Q: What is the starting design, and how does it sit?

A: It is a nanobody against a homing endonuclease LAGLIDADG domain-containing protein. All structures and binding outcomes here come from a model, not from measurement.

Target: MAGKKIDIPKVEREILELFLVGDSDLIVHRFAEKQKKQIADKQQKGVKGRKEDRDPEAEFQAARHLRPDGTDGFPASGLRLGAVEAVTWCSGITKKLVNGSLFVTDVDGGNLMRIYSEEPVCVTDTVRIGSFSNKVADLRYRPYYKDWFMKVRVMFDPSALSKEQVVNLINRAGMSIGLGDWRPQKGGVNGMFHVASAAEARKLETRMKKLAAPKRGRKKRAA

Starting binder: QVQLVESGGGLVQAGGSLRLSCAASGSLSSMEFVGWYRQAPGKQRELVAVILRRDRKFYADSVEGRSTISSDNAKNTVYLQLSSLKPEDTAVYYCNAQARITGGRSRPQQYWGQGTQVTVSS

The predicted pose of the binder on its target:
Amino acid sequence: MAGKKIDIPKVEREILELFLVGDSDLIVHRFAEKQKKQIADKQQKGVKGRKEDRDPEAEFQAARHLRPDGTDGFPASGLRLGAVEAVTWCSGITKKLVNGSLFVTDVDGGNLMRIYSEEPVCVTDTVRIGSFSNKVADLRYRPYYKDWFMKVRVMFDPSALSKEQVVNLINRAGMSIGLGDWRPQKGGVNGMFHVASAAEARKLETRMKKLAAPKRGRKKRAA
Amino acid sequence: QVQLVESGGGLVQAGGSLRLSCAASGSLSSMEFVGWYRQAPGKQRELVAVILRRDRKFYADSVEGRSTISSDNAKNTVYLQLSSLKPEDTAVYYCNAQARITGGRSRPQQYWGQGTQVTVSS
């Protein structure tokens, strides 16, 4: 001991499991070094990136975050960072406080929150990419998740944040920050969500079980 | 093809109110979202308010507490009520809707009105 009495507060953590309910389509783009390089090469004048080198289906599949069990996921860090950014709408709370006292995972403990929805739809988007002085249009093949929800685990320090503050912060994040492409933080309306009510959560438990069930065969069943 | 026509803009004194209307030539109930953007001179277009699925509503910070968005699906019309207007609210207000994406590898269809001018004098 350093010969000086130090009263260090006990660090405690609480776990809160929440359903997040999508209010608009979630658009996901997994960042891949090869695809980022291909886009950059195409922006250079006539060097690379011929039409026949583009594979929309491959780009769509590469844009998905696949969890170890093969299901679709979204980085839990996106929700945590969204909660940190949502502090802008709160008084008496700092971003440092939230960043040090609030952590997010899927309910399985992993860093990819499972996206519960039907199969994603491959949509062609036109985006502008590049520097402020040299933005150009490009086509992107993005997975859109419709009628989505997630079940997440939030671990927090109750001496820093109350349960109500955590729920309110995540709700604000869903409304004002969002997840994924074209989210409210970027001036869009995609990836918005709210924390499920108790009534909603009960219905989602049932839907979650249906979506977790194995599908019969690869093709649609004939009537 | 859906056409959107805005109305209800005009000149109003600071502290006043306006109700903007957006009439659609087709069903608004089939849209992923319907809402309002605005563009002030020399600024980029910004979201003002939007109606999402299950009648969930979002308002930009600049108008939160001072605006109400609503719809009348029987009339295919969306309304934006603005109150406590400030000179900073001066802009062209645009109605915007995006069709729901049901499948395929096509771009999301978006529809824009031509805009209605709102001018708030001090």
């Amino acid at each position: 001991m350093a010969g000086k009495k130090i009263d260090i507060p006990k660090v405690e953590r609480e776990i809160l499991e929440l359903f997040l309910v999508g209010d608009s389509d979630l658009i996901v783009h997994r960042f891949a070094e090869k695809q980022k390089k291909q886009i950059a090469d195409k922006q250079q004048k006539g060097v690379k990136g011929r039409k026949e080198d583009r594979d929309p289906e491959a780009e769509f599949q590469a844009a998905r975050h696949l969890r170890p069990d093969g299901t679709d996921g979204f980085p839990a860090s996106g929700l945590r960072l969204g909660a940190v950014e949502a502090v802008t709408w709160c008084s008496g709370i700092t971003k440092k406080l939230v960043n040090g006292s609030l952590f997010v995972t899927d309910v399985d403990g992993g860093n990819l929150m499972r996206i519960y929805s039907e199969e994603p739809v491959c949509v062609t988007d036109t985006v502008r990419i590049g520097s402020f002085s040299n933005k150009v249009a490009d086509l992107r093949y993005r997975p859109y998740y419709k009628d989505w929800f997630m079940k997440v685990r939030v671990m927090f320090d109750p001496s820093a944040l109350s349960k109500e503050q955590v729920v309110n912060l995540i709700n604000r994040a869903g409304m004002s920050i969002g997840l994924g492409d074209w989210r409210p933080q970027k001036g869009g309306v995609n990836g918005m969500f709210h924390v499920a009510s108790a009534a909603e959560a009960r219905k989602l438990e049932t839907r979650m079980k249906k979506l977790a069930a194995p599908k019969r065969g690869r093709k649609k069943r004939a009537a | 093809q859906v056409q959107l026509v805005e109305s209800g803009g005009g000149l109003v004194q600071a502290g006043g109110s306006l109700r903007l209307s957006c009439a659609a030539s087709g069903s608004l109930s089939s849209m992923e979202f319907v809402g309002w953007y605005r563009q002030a001179p020399g600024k980029q277009r910004e979201l003002v308010a939007v109606i999402l699925r299950r009648d969930r509503k979002f308002y930009a910070d600049s108008v939160e507490g001072r605006s109400t968005i609503s719809s009348d699906n029987a009339k295919n019309t969306v309304y934006l009520q603005l109150s406590s207007l400030k000179p900073e609210d001066t802009a062209v207000y645009y109605c915007n809707a995006q069709a729901r994406i049901t499948g395929g590898r096509s771009r999301p269809q978006q529809y824009w009105g031509q805009g209605t001018q709102v001018t708030v004098s001090s």

Numbering is sequential along each chain, not an antibody scheme. The binder's CDR1 meets target D25 and V189, CDR2 lies over target D23 and M192, and CDR3 runs along the target strand around V123.

Q: What about R105F/R107Y in CDR3? R105 forms a salt bridge with target E57 and touches C122 and T124; R107 rests on target T124.

A: Predicted affinity decreases. F105 meets target P56 and C122, and Y107 meets T126. Phenylalanine cannot keep the salt bridge, which may be part of the cost.

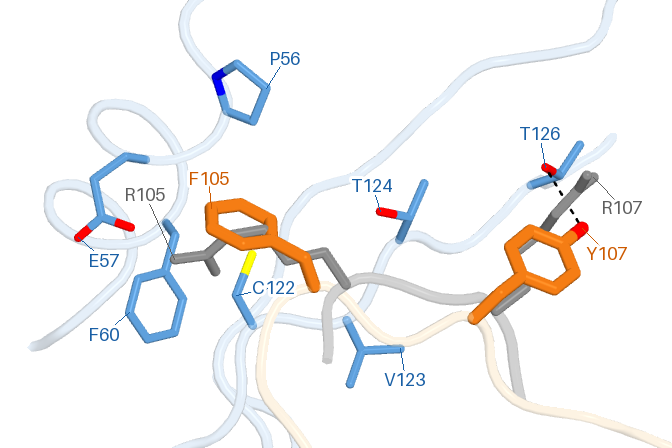
R105F/R107Y near target E57, C122 and T124, with old side chains gray, new ones orange and target residues blue. The close-ups each come from a single predicted structure, whose polar contacts are dashed; some don't hold up in repeat predictions, and the text doesn't count them.

Q: And V50I/L52V/R105K? Besides R105, this changes V50, against target V189, and L52, against target D23 and M192.

A: This candidate scores far below the parent sequence. No reliable pose emerges, so contacts cannot show why such conservative substitutions cost so much.

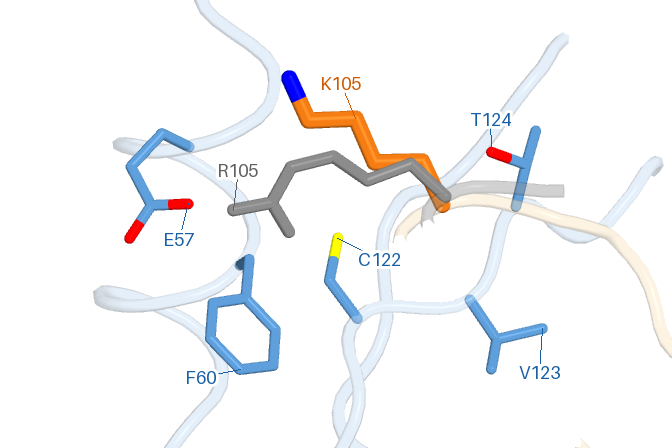
R105K near target E57, C122 and T124.

Q: F33 leans on target V189, and R54 hydrogen-bonds to the backbone of target G22. What does F33N/R54K do?

A: Binding becomes much less likely, by the model, and the placement is uncertain. Lysine keeps the charge but may not reproduce arginine's hydrogen bonding; neither substitution is isolated.

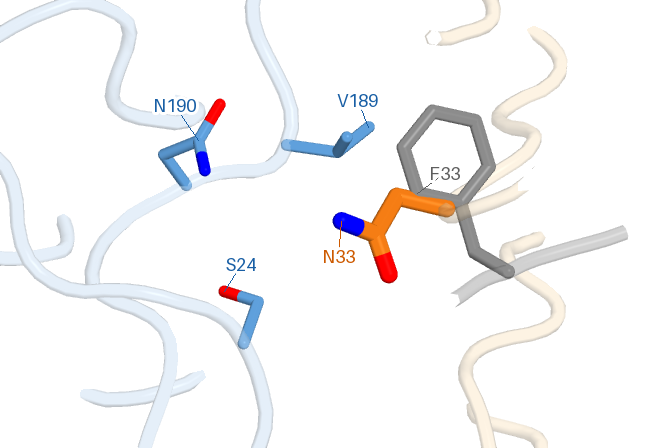
F33N near target V189 and N190.

Q: How does I101N/S106F/R107Q fare? I101 contacts target V123, Y144 and K146, S106 grazes V123 and T124, and R107 lies against T124.

A: It is predicted to be damaging. F106 gains target P56, C122 and Y141, but N101 and Q107 only brush the target, and binder P108 leaves V123 and Y144. The lost hydrophobic packing probably outweighs the gain.

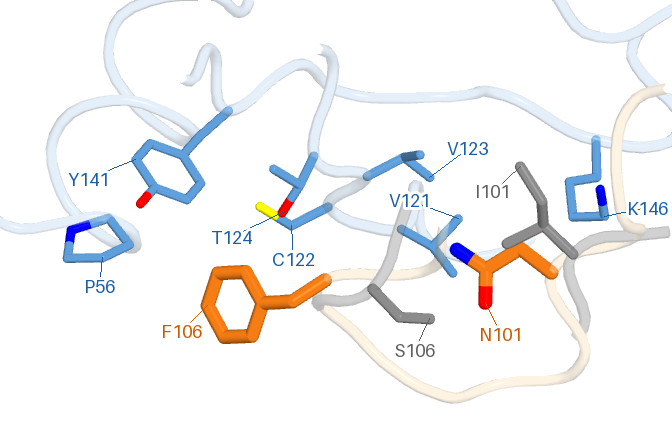
I101N/S106F near target C122, V123 and Y141.

Q: What of R100F/R105N, where R100 skims target K146 and R105 pairs with target E57?

A: It scores below the parent sequence. F100 finds no stable partner, while N105 hydrogen-bonds to target T124 but gives up E57 and C122. Losing arginine's charge and reach may matter.

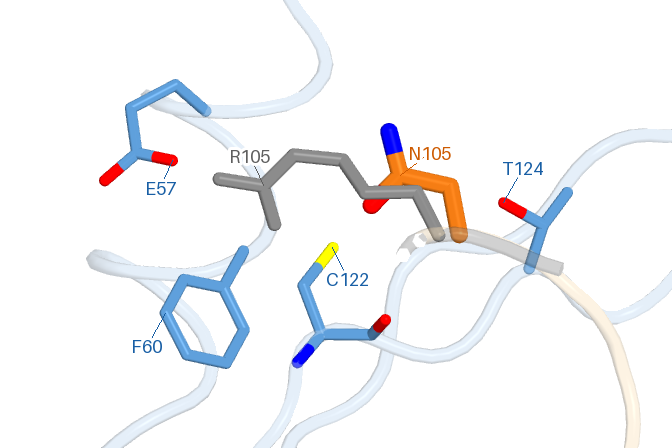
R105N near target E57 and T124.

Q: F58 covers target M175, S176 and M192, and R107 touches target T124. What happens with F58L/R107D?

A: Predicted affinity decreases sharply, with no dependable pose. Reversing the charge near target D125 could contribute, but that is a guess.

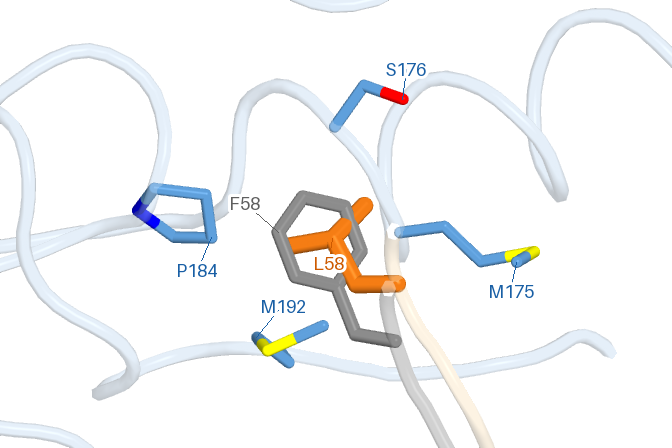
F58L near target M175 and M192.

Q: And R54L/R100Y, replacing the hydrogen-bond donor to target G22 and the light contact with target K146?

A: The pair is predicted to be very damaging, and the model cannot place the binder with confidence. Removing two positive charges beside target D23, D25 and D147 is a plausible cause.

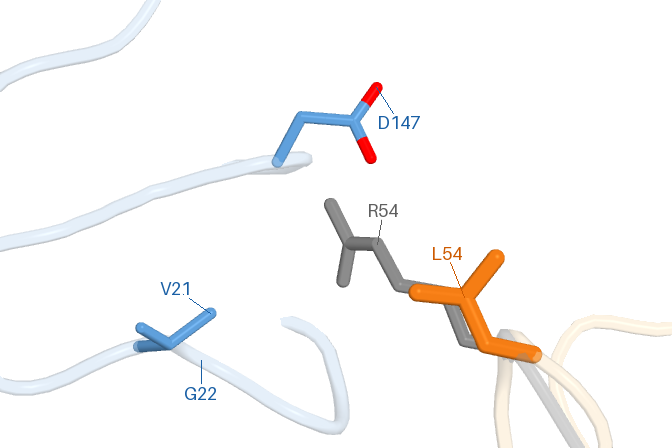
R54L near target G22 and D147.

Q: What about E32P/F33N in CDR1? E32 hydrogen-bonds to the backbone of target D25, close to its negative side chain, and F33 sits on target V189.

A: Predicted affinity increases, and this becomes the parent sequence. Both new residues touch the target only lightly, but binder R53 gains a backbone hydrogen bond with target D23 and a salt bridge with D25. Relief of charge repulsion is a likely reason. F33N evidently can be accommodated, at least alongside P32.

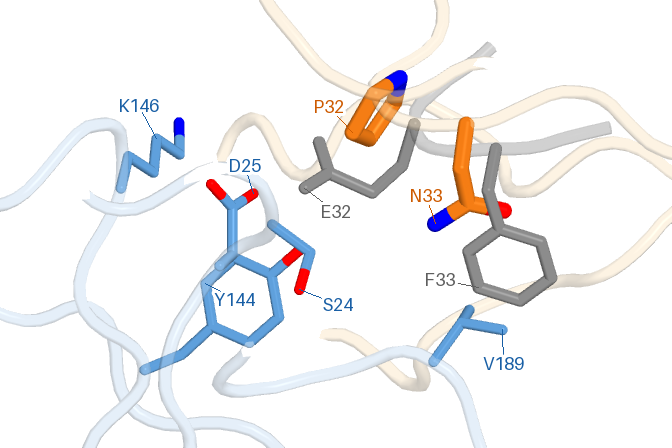
E32P/F33N near target D25 and V189.

Q: In this parent sequence, F58 touches target M175 and M192, I101 lies among V121, V123, Y144 and K146, and R105 meets P56 and C122. How does F58D/I101R/R105I do?

A: It is far less likely to bind, by the model, and lacks a trustworthy pose. Arginine at 101 may suit that largely hydrophobic patch poorly, especially beside positive target K146.

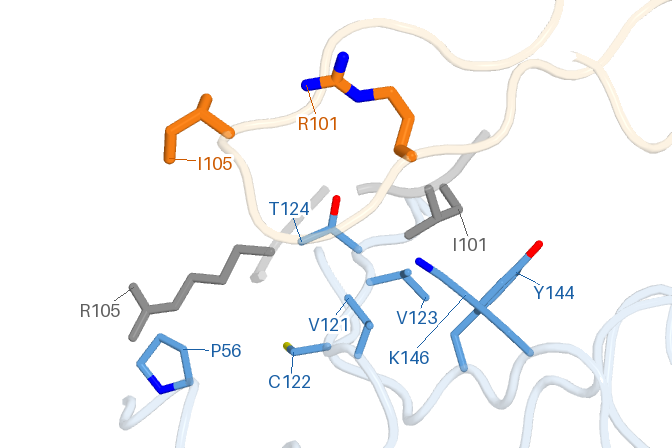
R105I/I101R, overlaid on the earlier pose, near target C122, V123 and K146.

Q: And F58K/T102S? F58 lies on those two target methionines, while T102 just reaches target K146.

A: The candidate falls far below the parent sequence in score. With no settled pose, the contacts offer no explanation.

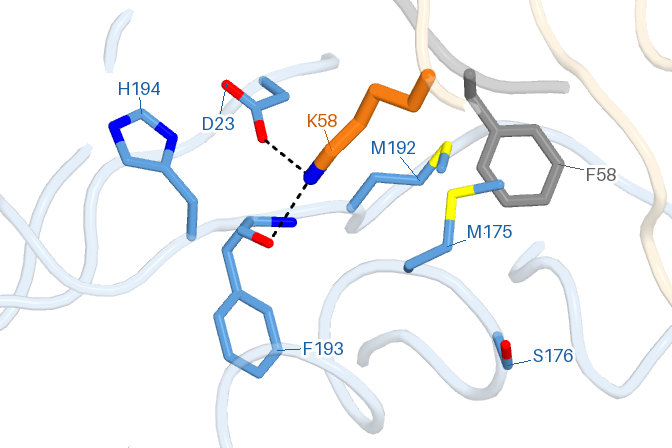
F58K near target M175 and M192.

Q: What does P32N/F58D/S106V do? P32 grazes target D25 and Y144, F58 contacts M175 and M192, and S106 pairs backbones with T124.

A: It is predicted to be advantageous, and all three substitutions enter the parent sequence. N32 nestles against target S24 and D25 and hydrogen-bonds to the D25 backbone, as E32 did, but without the negative charge. D58 keeps target M192, and V106 keeps the backbone pairing. Binder Q98 gains a hydrogen bond to target N190, and binder R100 takes over the D25 salt bridge from R53. This polar network may explain the gain, though no substitution can claim it alone.

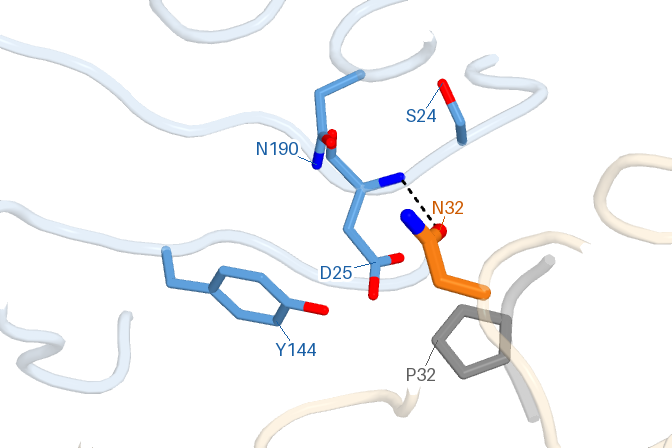
P32N near target S24 and D25.

Q: N33 now rests on target V189, and R54 both bonds to target G22 and forms a salt bridge with D23. What about N33D/R54S?

A: Predicted affinity decreases. The binder adopts a different pose, with D33 pairing with target R30 and S54 brushing target D53. Trading positive for negative charge probably disfavors the original acidic site.

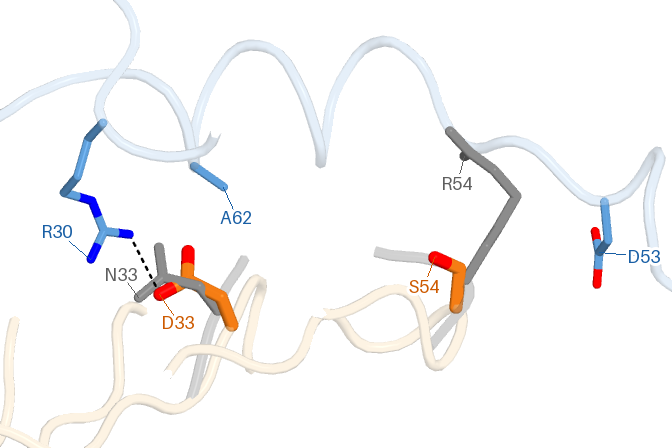
R54S/N33D near target R30 and D53, with the old binder overlaid on the new pose.

Q: How about D55G/D58N/I101L? D55 has no persistent partner, D58 touches target M192, and I101 engages target V123, Y144 and K146.

A: The model finds binding much less likely and gives no firm pose. Isoleucine's shape could matter, or glycine could loosen CDR2; these possibilities cannot be separated.

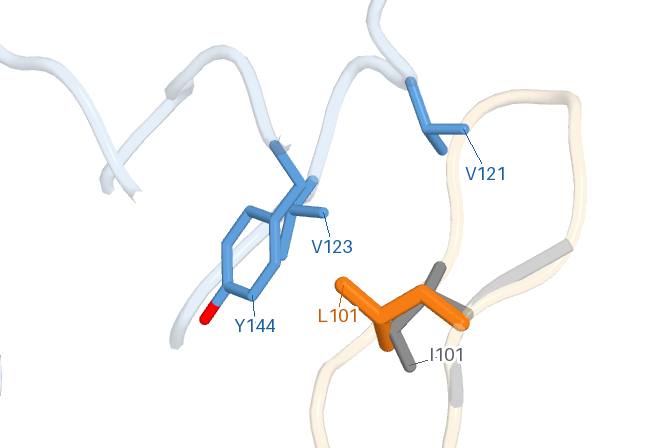
I101L near target V123 and Y144.

Q: And N32F/D58N/R105V? N32 holds target S24 and D25, D58 meets M192, and R105 spans P56, E57, C122 and Y141.

A: It scores far below the parent sequence, with its position unresolved. Phenylalanine has no side-chain hydrogen bond to offer and valine cannot form the salt bridge, so both may contribute.

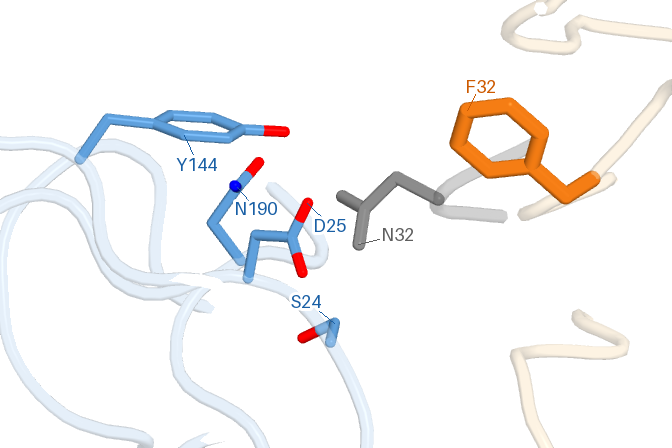
N32F, overlaid on the earlier pose, near target S24 and D25.

Q: Q98 bonds to target N190, R100 forms salt bridges with target D25 and D147, and G104 skims target V121 and C122. What follows from Q98Y/R100M/G104M?

A: A steep decrease in predicted affinity, without a convincing pose. Methionine cannot maintain R100's salt bridges, and the added bulk at 98 and 104 may crowd the loop.

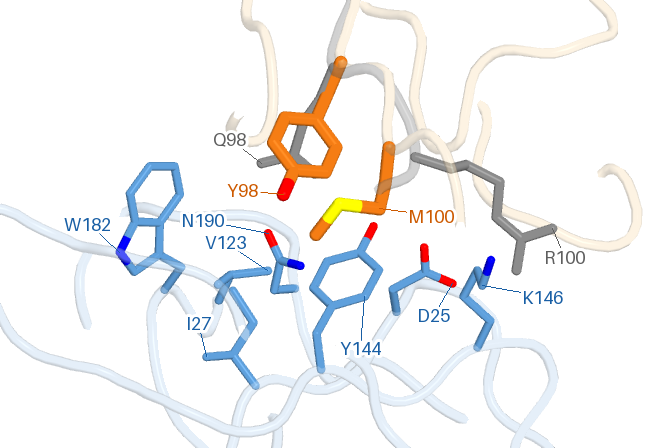
R100M/Q98Y, overlaid on the earlier pose, near target D25, K146 and N190.

Q: What about D58E/G104I/P108A? D58 touches target M192, G104 lightly meets V121 and C122, and P108 lies against V123 and W182.

A: It is predicted to be severely damaging. I104 and A108 make backbone hydrogen bonds with target C122 and T124, but proline's packing disappears. E58 reaches target M175 while approaching like-charged D23, and binder N32 loses target S24 and D25. The repulsion and lost contacts probably outweigh the new bonds.

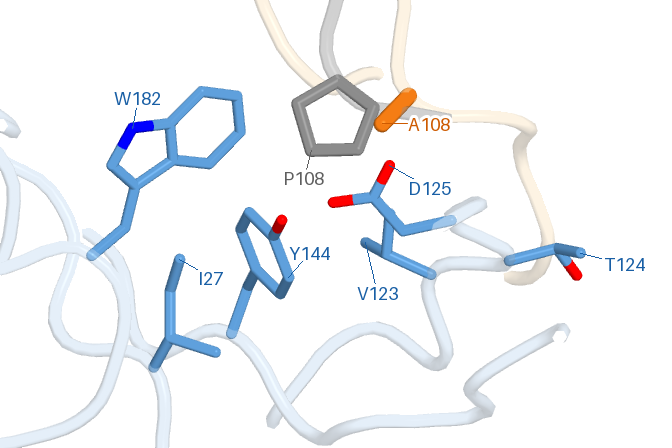
P108A near target V123, T124 and W182.

Q: Which design comes out best overall?

A: The one carrying E32N/F33N/F58D/S106V relative to the start. It scores far above the starting design, and its predicted interface is confident.

Final binder: QVQLVESGGGLVQAGGSLRLSCAASGSLSSMNNVGWYRQAPGKQRELVAVILRRDRKDYADSVEGRSTISSDNAKNTVYLQLSSLKPEDTAVYYCNAQARITGGRVRPQQYWGQGTQVTVSS

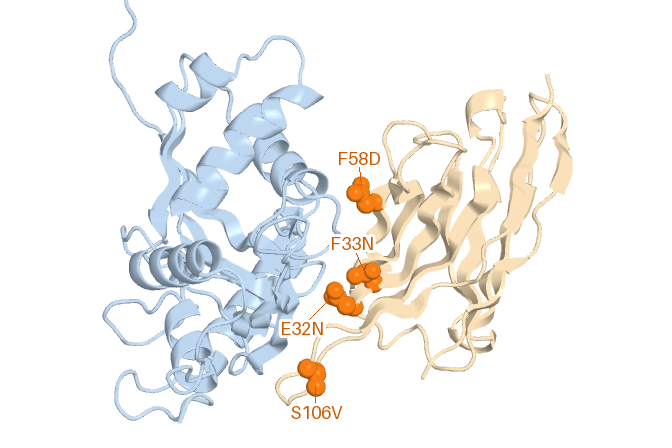
The final complex, target pale blue and binder pale orange, with side chains that differ from the start as orange spheres.

Q: What does this target want from a binder?

A: The predictions favor positive charge facing its acidic patch: binder R54 and R56 at target D23, and binder R100 at target D25 and D147. Position 32 does best with a neutral hydrogen-bonding side chain, asparagine, and binder Q98 adds a bond to target N190.

Along the target strand, they favor hydrophobic I101 and P108 against V123, backbone pairing from binder 106 to T124, and a long, positive R105 reaching E57. Binder L52 covers target M192, while positions 33 and 58 need not be aromatic.

They argue against acids at 32 or 33, glutamate at 58, and replacing the binder's R54, I101 or R105. Every candidate combines substitutions, so these preferences for single positions remain inferences.